The target was the RGS domain of beta-adrenergic receptor kinase 1 from Didelphis virginiana.

Target sequence: TFEKIFSQKLGYLLFREFCLNHMEEAKPLVEFYDEIKKYEKLDSEEERTVKSREIFDLYIMKELLSCSHLFSKSATEHVQSRLLKKQVPTDLFQPYIEEICQRFRDDVFQKFIESEKFTRFC

Starting antibody Fv, each chain numbered sequentially: VH: EVQLVQSGAEVKKPGESLKISCKGSGYTFTYPRFGWVRQMPGKGLEWMGDILRGSGSTYYSEKFKVQVTISADKSISTAYLQWSSLKASDTAMYYCARNGSRASMLLEYWGQGTLVTVSS VL: DIVMTQTPLSLSVTPGQPASISCRSSQSLNPSNYITYLHWYLQKPGQSPQLLIYENSYRAEGVPDRFSGSGSGTDFTLKISRVEAEDVGVYYCMQYLASLRTFGQGTKVEIK

This is the structural model for those sequences.
Amino acid sequence: TFEKIFSQKLGYLLFREFCLNHMEEAKPLVEFYDEIKKYEKLDSEEERTVKSREIFDLYIMKELLSCSHLFSKSATEHVQSRLLKKQVPTDLFQPYIEEICQRFRDDVFQKFIESEKFTRFC
Amino acid sequence: EVQLVQSGAEVKKPGESLKISCKGSGYTFTYPRFGWVRQMPGKGLEWMGDILRGSGSTYYSEKFKVQVTISADKSISTAYLQWSSLKASDTAMYYCARNGSRASMLLEYWGQGTLVTVSS
Amino acid sequence: DIVMTQTPLSLSVTPGQPASISCRSSQSLNPSNYITYLHWYLQKPGQSPQLLIYENSYRAEGVPDRFSGSGSGTDFTLKISRVEAEDVGVYYCMQYLASLRTFGQGTKVEIK
Repeated sequence: TFEKIFSQKLGYLLFREFCLNHMEEAKPLVEFYDEIKKYEKLDSEEERTVKSREIFDLYIMKELLSCSHLFSKSATEHVQSRLLKKQVPTDLFQPYIEEICQRFRDDVFQKFIESEKFTRFC
Repeated sequence: EVQLVQSGAEVKKPGESLKISCKGSGYTFTYPRFGWVRQMPGKGLEWMGDILRGSGSTYYSEKFKVQVTISADKSISTAYLQWSSLKASDTAMYYCARNGSRASMLLEYWGQGTLVTVSS
Repeated sequence: DIVMTQTPLSLSVTPGQPASISCRSSQSLNPSNYITYLHWYLQKPGQSPQLLIYENSYRAEGVPDRFSGSGSGTDFTLKISRVEAEDVGVYYCMQYLASLRTFGQGTKVEIK
């Protein structure tokens, strides 16, 4: 199942490699996911403040200005409202994680489990 | 600006094959997923399945898994629903619907419907 | 499959009065409490379905503010604050947490 494979380091690494090398349309989502995970590992509020602004500018605001509509209004509002109040909890970007994972479940995961890389993992 | 135009109404006899189409236009981003929804006369909506245009991956409701085939033309933004052998119980309105560009906007755009009538 | 159950199946409303439609899921549709994986659709007589409310919270473009969604977990409600003649039709909830999408049975709204 998607959640079980993603909870395993090797499973995610194989999924990530599949996306980066074989699914051009999934590459931006994996990169965004990775940056959020780096944010979640930061221990200090200072580091999280800096990283959250970087993520917002490069992955969220750029996408909004492009009018591509990749992510929901609720996800954007969640992050914007907290950044305006200078709140940087470790789960700040959780709505984006949920939406990225939903697209992975719906659009990528079946191709991954049919792939040679997944077959070798199992 | 996104438009879904379905093929016209069909009147068929039991045992005949049929392939209906849904042509999309106005796309502004990747990851489109075309879904098919059945509505039997006087009944509610039933999700049949969908196809991701780029990869060709398909998902089917268990009810429809062996009854229909969902496909797409990768060079043209057209999705198809087809039967190898129609039954009278296949008489229904069939809608195609497309996910929006956002992950949260499932079945945002709908075609006009294709009425399929199967009678002897 | 996630089962979606709507109540009532039919609703007759005096113009200008409020209406509420319930939708219950067999499992939680907001696993992290940040996103609710539920949409509401309206199918007016003789028309294709149209997206009405997405994520149980947001009105689709062009949808009047008399429509609102509420609820969490497994219990959700669509409210129409003042029913108008143009609101007649069948309302459906749909879950999209699972890859096998499912609709509720529909709630027919009529003007009394």

All structures were computer models, and the effects on binding were predicted from them rather than measured.

## Trial 1: CDR-H1 and CDR-L3

The replacements were heavy-chain Tyr31 to Phe and light-chain Leu97 to His. The tyrosine had hydrogen-bonded to the target backbone at Glu25 and Ala26 and rested against Glu25 and Arg103; the leucine's backbone had bonded to target Gln102.

Predicted affinity rose, making this variant the baseline. The phenylalanine kept only the Glu25 packing, the histidine found no steady partner, and heavy-chain Ala103 gained a backbone hydrogen bond with target His69. The tyrosine hydroxyl appeared dispensable, though neither replacement could be credited alone.

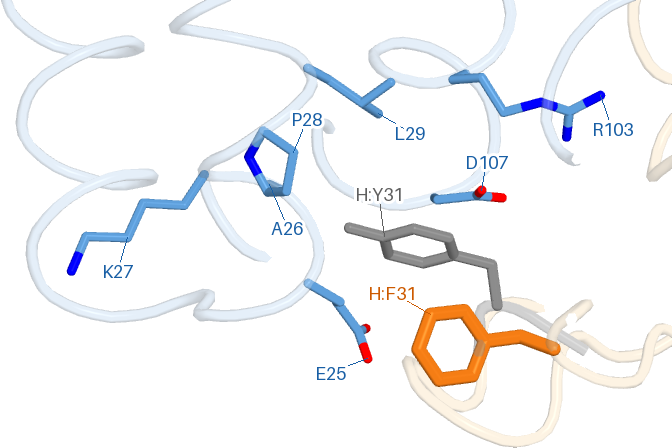
Heavy-chain Tyr31 (gray) to Phe (orange), with target Glu25, Ala26 and Arg103 in blue. Here and below, any dashes link polar atoms that lie close in one sampled model; only those that persist from model to model count as bonds in the text.

## Trial 2: CDR-H2, CDR-H3 and CDR-L1

Heavy-chain Leu52 to Ser, Ser57 to Arg and Ser101 to Lys accompanied light-chain Tyr34 to Val. The leucine had contacted target Asp107, while the serines only grazed the target. The tyrosine had covered target His78, Gln94 and Pro95 and hydrogen-bonded to Asp91.

Predicted binding was stronger, and all four were kept. Heavy-chain Ser52 hydrogen-bonded to target Asp107, and heavy-chain Arg57 to the backbone of target Arg105. The valine still met target His78 and Pro95. A hydroxyl may have suited the aspartate better than leucine did, but its contribution was not isolated.

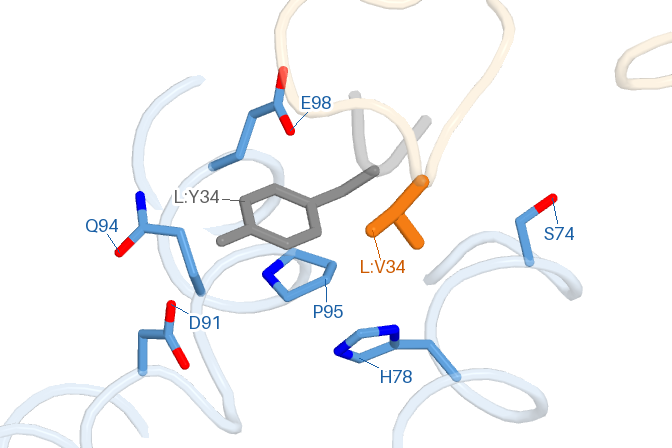
Light-chain Tyr34 to Val, with target His78, Asp91, Gln94 and Pro95.

## Trial 3: Four small residues

Heavy-chain Ser55 to Asp, Ala103 to Gln and Ser104 to Gly came with light-chain Ser99 to Asn. Heavy-chain Ser55 and light-chain Ser99 had hydrogen-bonded to target Asp106; the other two had lain along the target loop at His69, Leu70 and Ser72.

Predicted affinity fell sharply, so the baseline stood. The antibody could not be placed reliably. Repulsion from target Asp106 and Asp107, or crowding by glutamine, may have contributed.

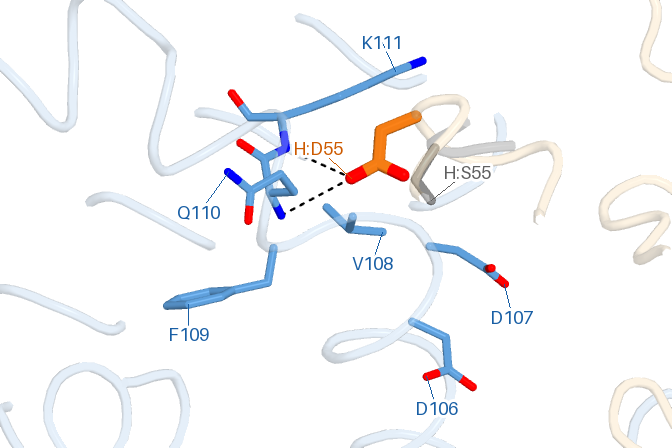
Heavy-chain Ser55 to Asp, with target Asp106, Asp107 and Lys111.

## Trial 4: Heavy-chain position 29

Heavy-chain Phe29 to Ser replaced a ring that had leaned on target His69.

Predicted affinity increased, and the serine joined the baseline. It made no consistent target contact, and heavy-chain Arg57 lost its hydrogen bond to target Arg105, so the contacts did not explain the gain.

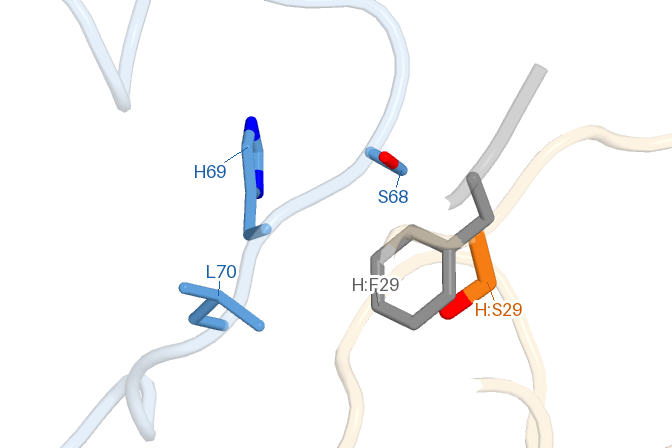
Heavy-chain Phe29 to Ser, with target Ser68, His69 and Leu70.

## Trial 5: Heavy-chain position 57

Heavy-chain Arg57 to Ser shortened a side chain that by then only skimmed target Arg105, Asp106 and Gln110.

Predicted affinity was essentially unchanged, and the baseline kept arginine. The serine was similarly peripheral, while its neighbors traded hydrogen-bond partners, suggesting that a positive charge mattered little here.

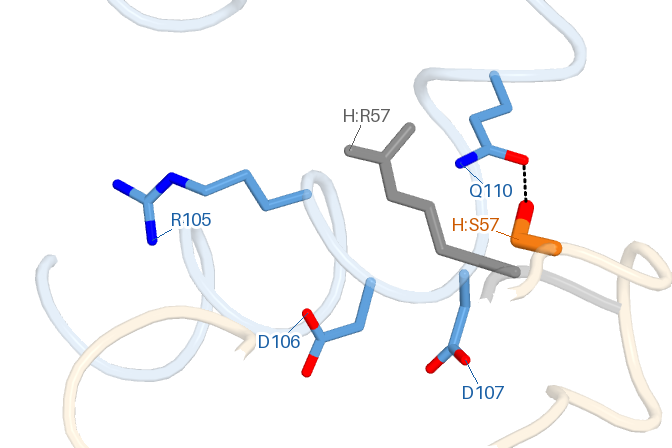
Heavy-chain Arg57 to Ser, with target Arg105, Asp106, Asp107 and Gln110.

## Trial 6: Neighbors in CDR-H3

Heavy-chain Lys101 to Pro was paired with heavy-chain Arg102 to Lys. Both old residues had contacted target His69; the arginine also met target Lys73 and hydrogen-bonded to the Phe71 backbone.

The pair was predicted to weaken binding greatly and was dropped. Both new residues merely brushed the target loop. Lysine preserved the charge at heavy-chain position 102, so the loss probably reflected the missing guanidinium group, proline's backbone constraint, or both.

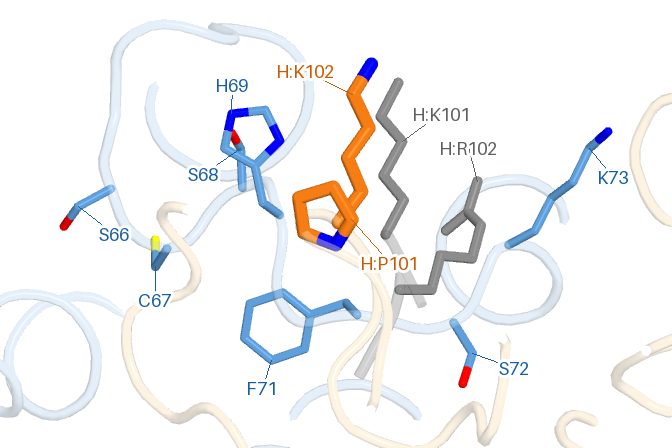
Heavy-chain Lys101 to Pro and Arg102 to Lys, with target His69, Phe71 and Lys73.

## Trial 7: Across four loops

This trial combined heavy-chain Gly54 to Gln and Arg102 to Thr with light-chain Tyr58 to Asn and Ser99 to Tyr. The arginine had engaged the target's His69 loop, and the tyrosine target Lys73, Ser74 and Glu77. The glycine and serine had scarcely reached target Lys111 and Asp106, respectively.

Predicted binding was much weaker, and nothing was kept. No dependable binding orientation emerged, perhaps because two well-engaged side chains were shortened together.

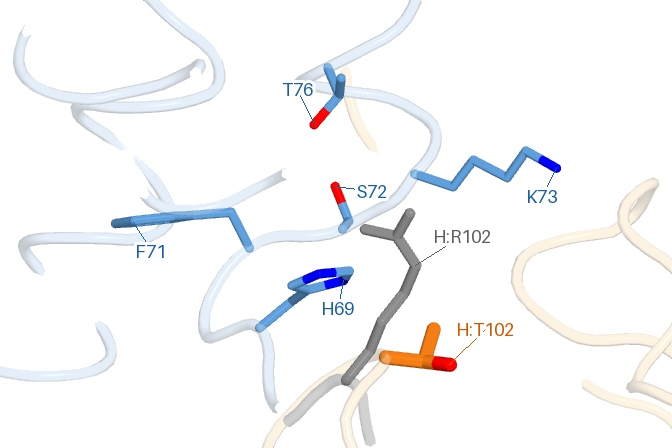
Heavy-chain Arg102 to Thr, overlaid on the baseline pose, with target His69, Phe71 and Lys73.

## Trial 8: A framework tyrosine

Light-chain Tyr54 to Phe removed the hydroxyl from a ring lying against target Lys73.

Predicted affinity held about level, and the tyrosine stayed. Phenylalanine made the same contact, which apparently needed no hydroxyl.

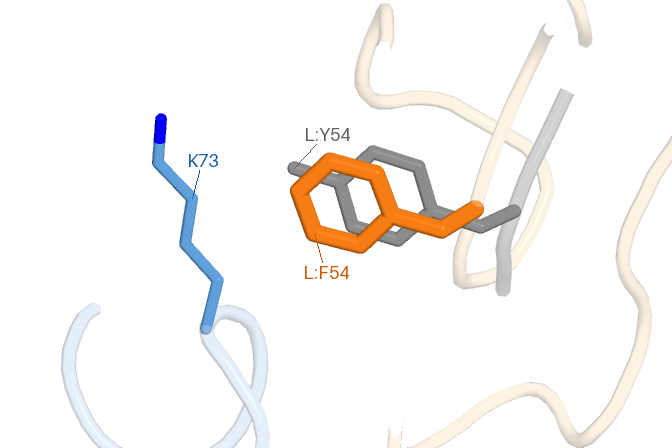
Light-chain Tyr54 to Phe, with target Lys73.

## Trial 9: Two prolines

The replacements were heavy-chain Lys101 to Pro and light-chain Ile35 to Pro. The lysine had touched target His69, and the isoleucine target Pro95 and Glu99.

Predicted affinity decreased steeply, leaving the baseline in place. The heavy-chain proline gained backbone hydrogen bonds to target Ser68 and His69, but the light-chain proline hardly reached the target, and light-chain Val34 lost target His78. Disturbed CDR-L1 packing was a plausible cause, although either proline could have been responsible.

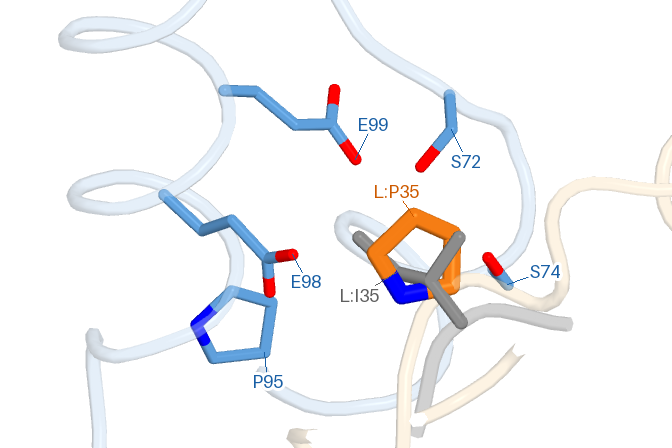
Light-chain Ile35 to Pro, with target Ser72, Pro95 and Glu99.

## Trial 10: CDR-H2, CDR-H3 and CDR-L3

Heavy-chain Arg57 to Ser, Tyr59 to His and Lys101 to Asn accompanied light-chain His97 to Leu. The tyrosine had hydrogen-bonded to target Asp106, and the lysine had rested on target His69; the other two had little or no contact.

The combination was expected to enhance affinity and became the baseline. Heavy-chain Ser55 and Ser57 hydrogen-bonded to the backbone of target Asp107, and the heavy-chain Thr58 backbone to target Gln110. The new histidine packed against target Asp106, the asparagine made only glancing contact, and the leucine regained its backbone bond to target Gln102. Since heavy-chain Ser57 alone had been neutral, the gain probably required at least one other replacement.

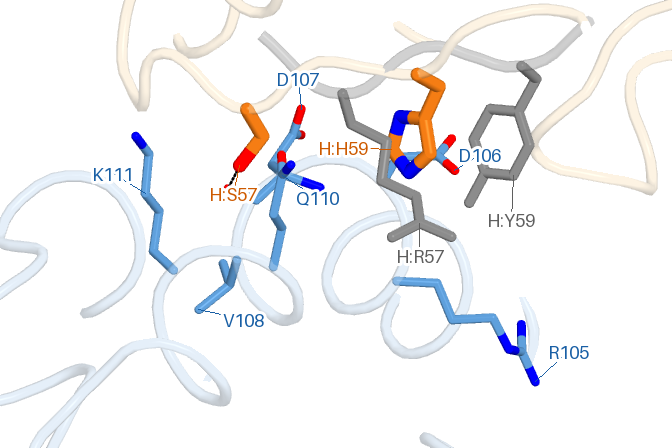
Heavy-chain Arg57 to Ser and Tyr59 to His, with target Asp106, Asp107 and Gln110.

## Trial 11: Light-chain position 55

Light-chain Glu55 to Ser replaced a residue that had packed against target Ser72 and Lys73, hydrogen-bonding to the target backbone at Lys73 and Ser74 and to the Ser74 side chain.

Predicted affinity fell markedly, so glutamate was retained. The antibody adopted a different pose, with the serine just grazing target Leu65. The carboxylate had probably anchored the complex by accepting hydrogen bonds at the start of a target helix, a job poorly suited to short, neutral serine.

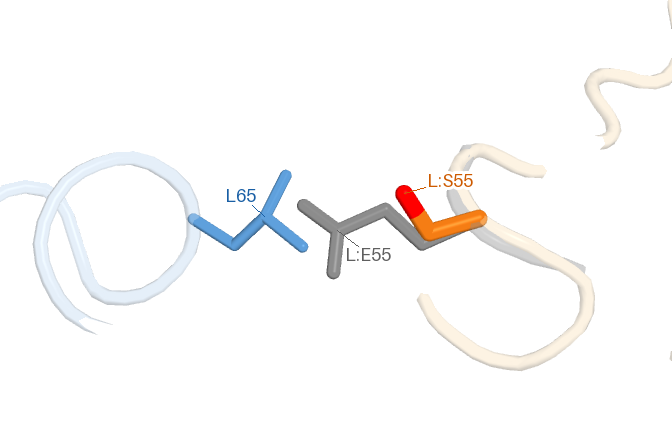
Light-chain Glu55 to Ser, with the baseline overlaid on the variant's pose and target Leu65 drawn.

## Trial 12: CDR-H1, CDR-L2 and CDR-L3

Heavy-chain Thr28 to Leu and Ser29 to His came with light-chain Glu55 to Gln and Leu97 to Gln. The heavy-chain pair had lacked steady contacts, whereas the glutamate had bonded to target Lys73 and Ser74, and the leucine backbone to target Gln102.

These replacements were expected to reduce affinity substantially and were set aside. The histidine reached target Ser68, but neither glutamine kept its predecessor's hydrogen bonds, and light-chain Tyr58 stopped packing against target Glu77. This was consistent with a need for the carboxylate, without proving it.

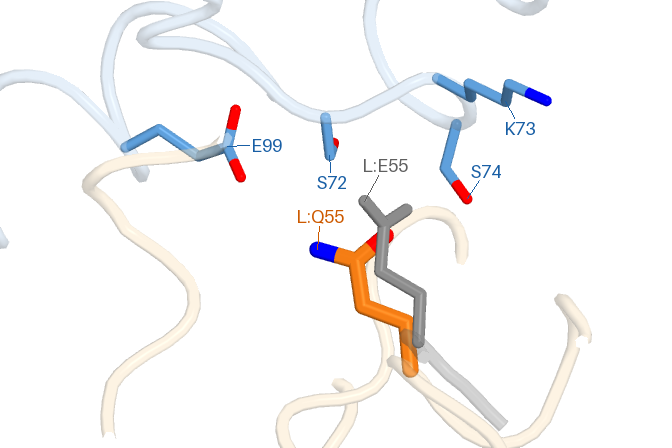
Light-chain Glu55 to Gln, with target Ser72, Lys73, Ser74 and Glu99.

## Trial 13: Rings and charges

Heavy-chain Phe31 to Lys and Arg102 to Ser joined light-chain Tyr54 to Thr and Glu55 to His. The phenylalanine had contacted target Glu25, Leu29 and Asp107. The arginine and glutamate had held the target stretch from His69 to Ser74, which the tyrosine only brushed.

Predicted binding was far weaker, and the baseline remained. The modelled complex had no reliable arrangement, plausibly because both hydrogen-bonding side chains along that stretch were gone.

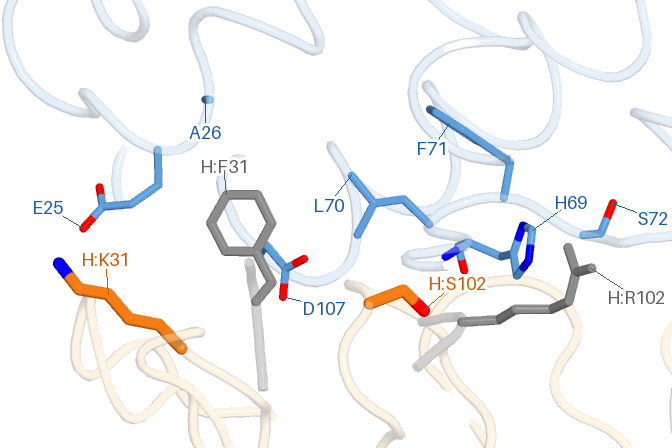
Heavy-chain Phe31 to Lys and Arg102 to Ser, overlaid on the baseline pose, with target Glu25, His69, Phe71 and Asp107.

## Trial 14: CDR-H1 and CDR-H3

Heavy-chain Phe31 to Tyr was paired with heavy-chain Ala103 to Pro. The phenylalanine had sat against target Glu25, Leu29 and Asp107, and the alanine loosely beside target His69, Leu70 and Arg103.

Predicted affinity decreased greatly, and neither was kept. The tyrosine retained only target Glu25. Although the proline packed against target Leu70 and Arg103, heavy-chain Ser104 lost its packing with target Ser72, as did light-chain Glu55 with target Lys73. A reshaped CDR-H3 or the added hydroxyl could have been the cause.

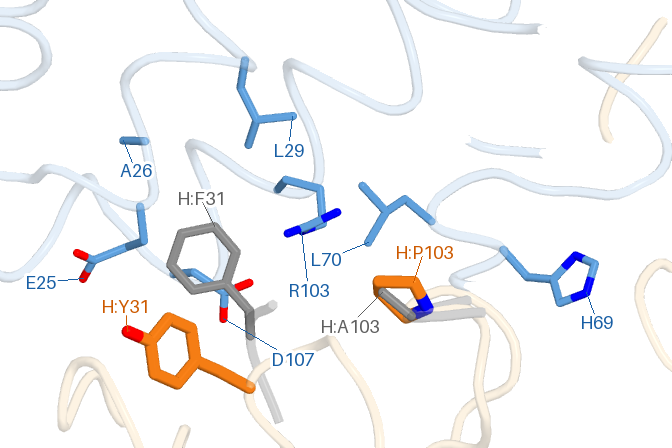
Heavy-chain Phe31 to Tyr and Ala103 to Pro, with target Glu25, Leu29, Leu70 and Arg103.

## What the predictions favored

The trial 10 design was the best overall, with predicted binding much stronger than that of the starting antibody.

Its sequence: VH: EVQLVQSGAEVKKPGESLKISCKGSGYTSTFPRFGWVRQMPGKGLEWMGDISRGSGSTHYSEKFKVQVTISADKSISTAYLQWSSLKASDTAMYYCARNGNRASMLLEYWGQGTLVTVSS VL: DIVMTQTPLSLSVTPGQPASISCRSSQSLNPSNVITYLHWYLQKPGQSPQLLIYENSYRAEGVPDRFSGSGSGTDFTLKISRVEAEDVGVYYCMQYLASLRTFGQGTKVEIK

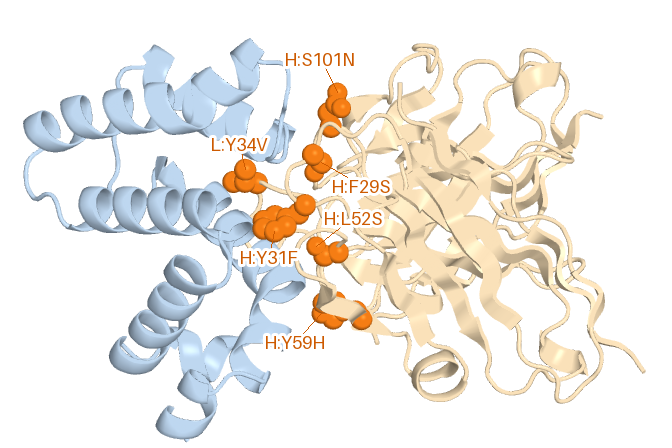
The whole final complex, with the target pale blue, the antibody pale orange and side chains differing from the start as orange spheres.

The predictions favored a firm hold on the target from His69 to Ser74. The clearest preference was for light-chain Glu55, with its carboxylate at the helix start. Arginine also appeared preferred at heavy-chain position 102, although it was never replaced alone.

Around target Asp106 and Asp107, the favored design combined salt bridges from heavy-chain Arg33 and light-chain Arg101, neither of which was varied, with small hydroxyl side chains at heavy-chain positions 55 and 57 and light-chain position 99. Packing came from aromatic heavy-chain Phe31 and light-chain Tyr58, and from aliphatic light-chain Val34 and Ile35 against target Pro95. Serine was preferred to phenylalanine at heavy-chain position 29, for no evident reason.

On the less direct evidence of combined replacements, the predictions argued against proline at heavy-chain positions 101 and 103 or light-chain position 35, and against an acidic residue facing the target's paired aspartates.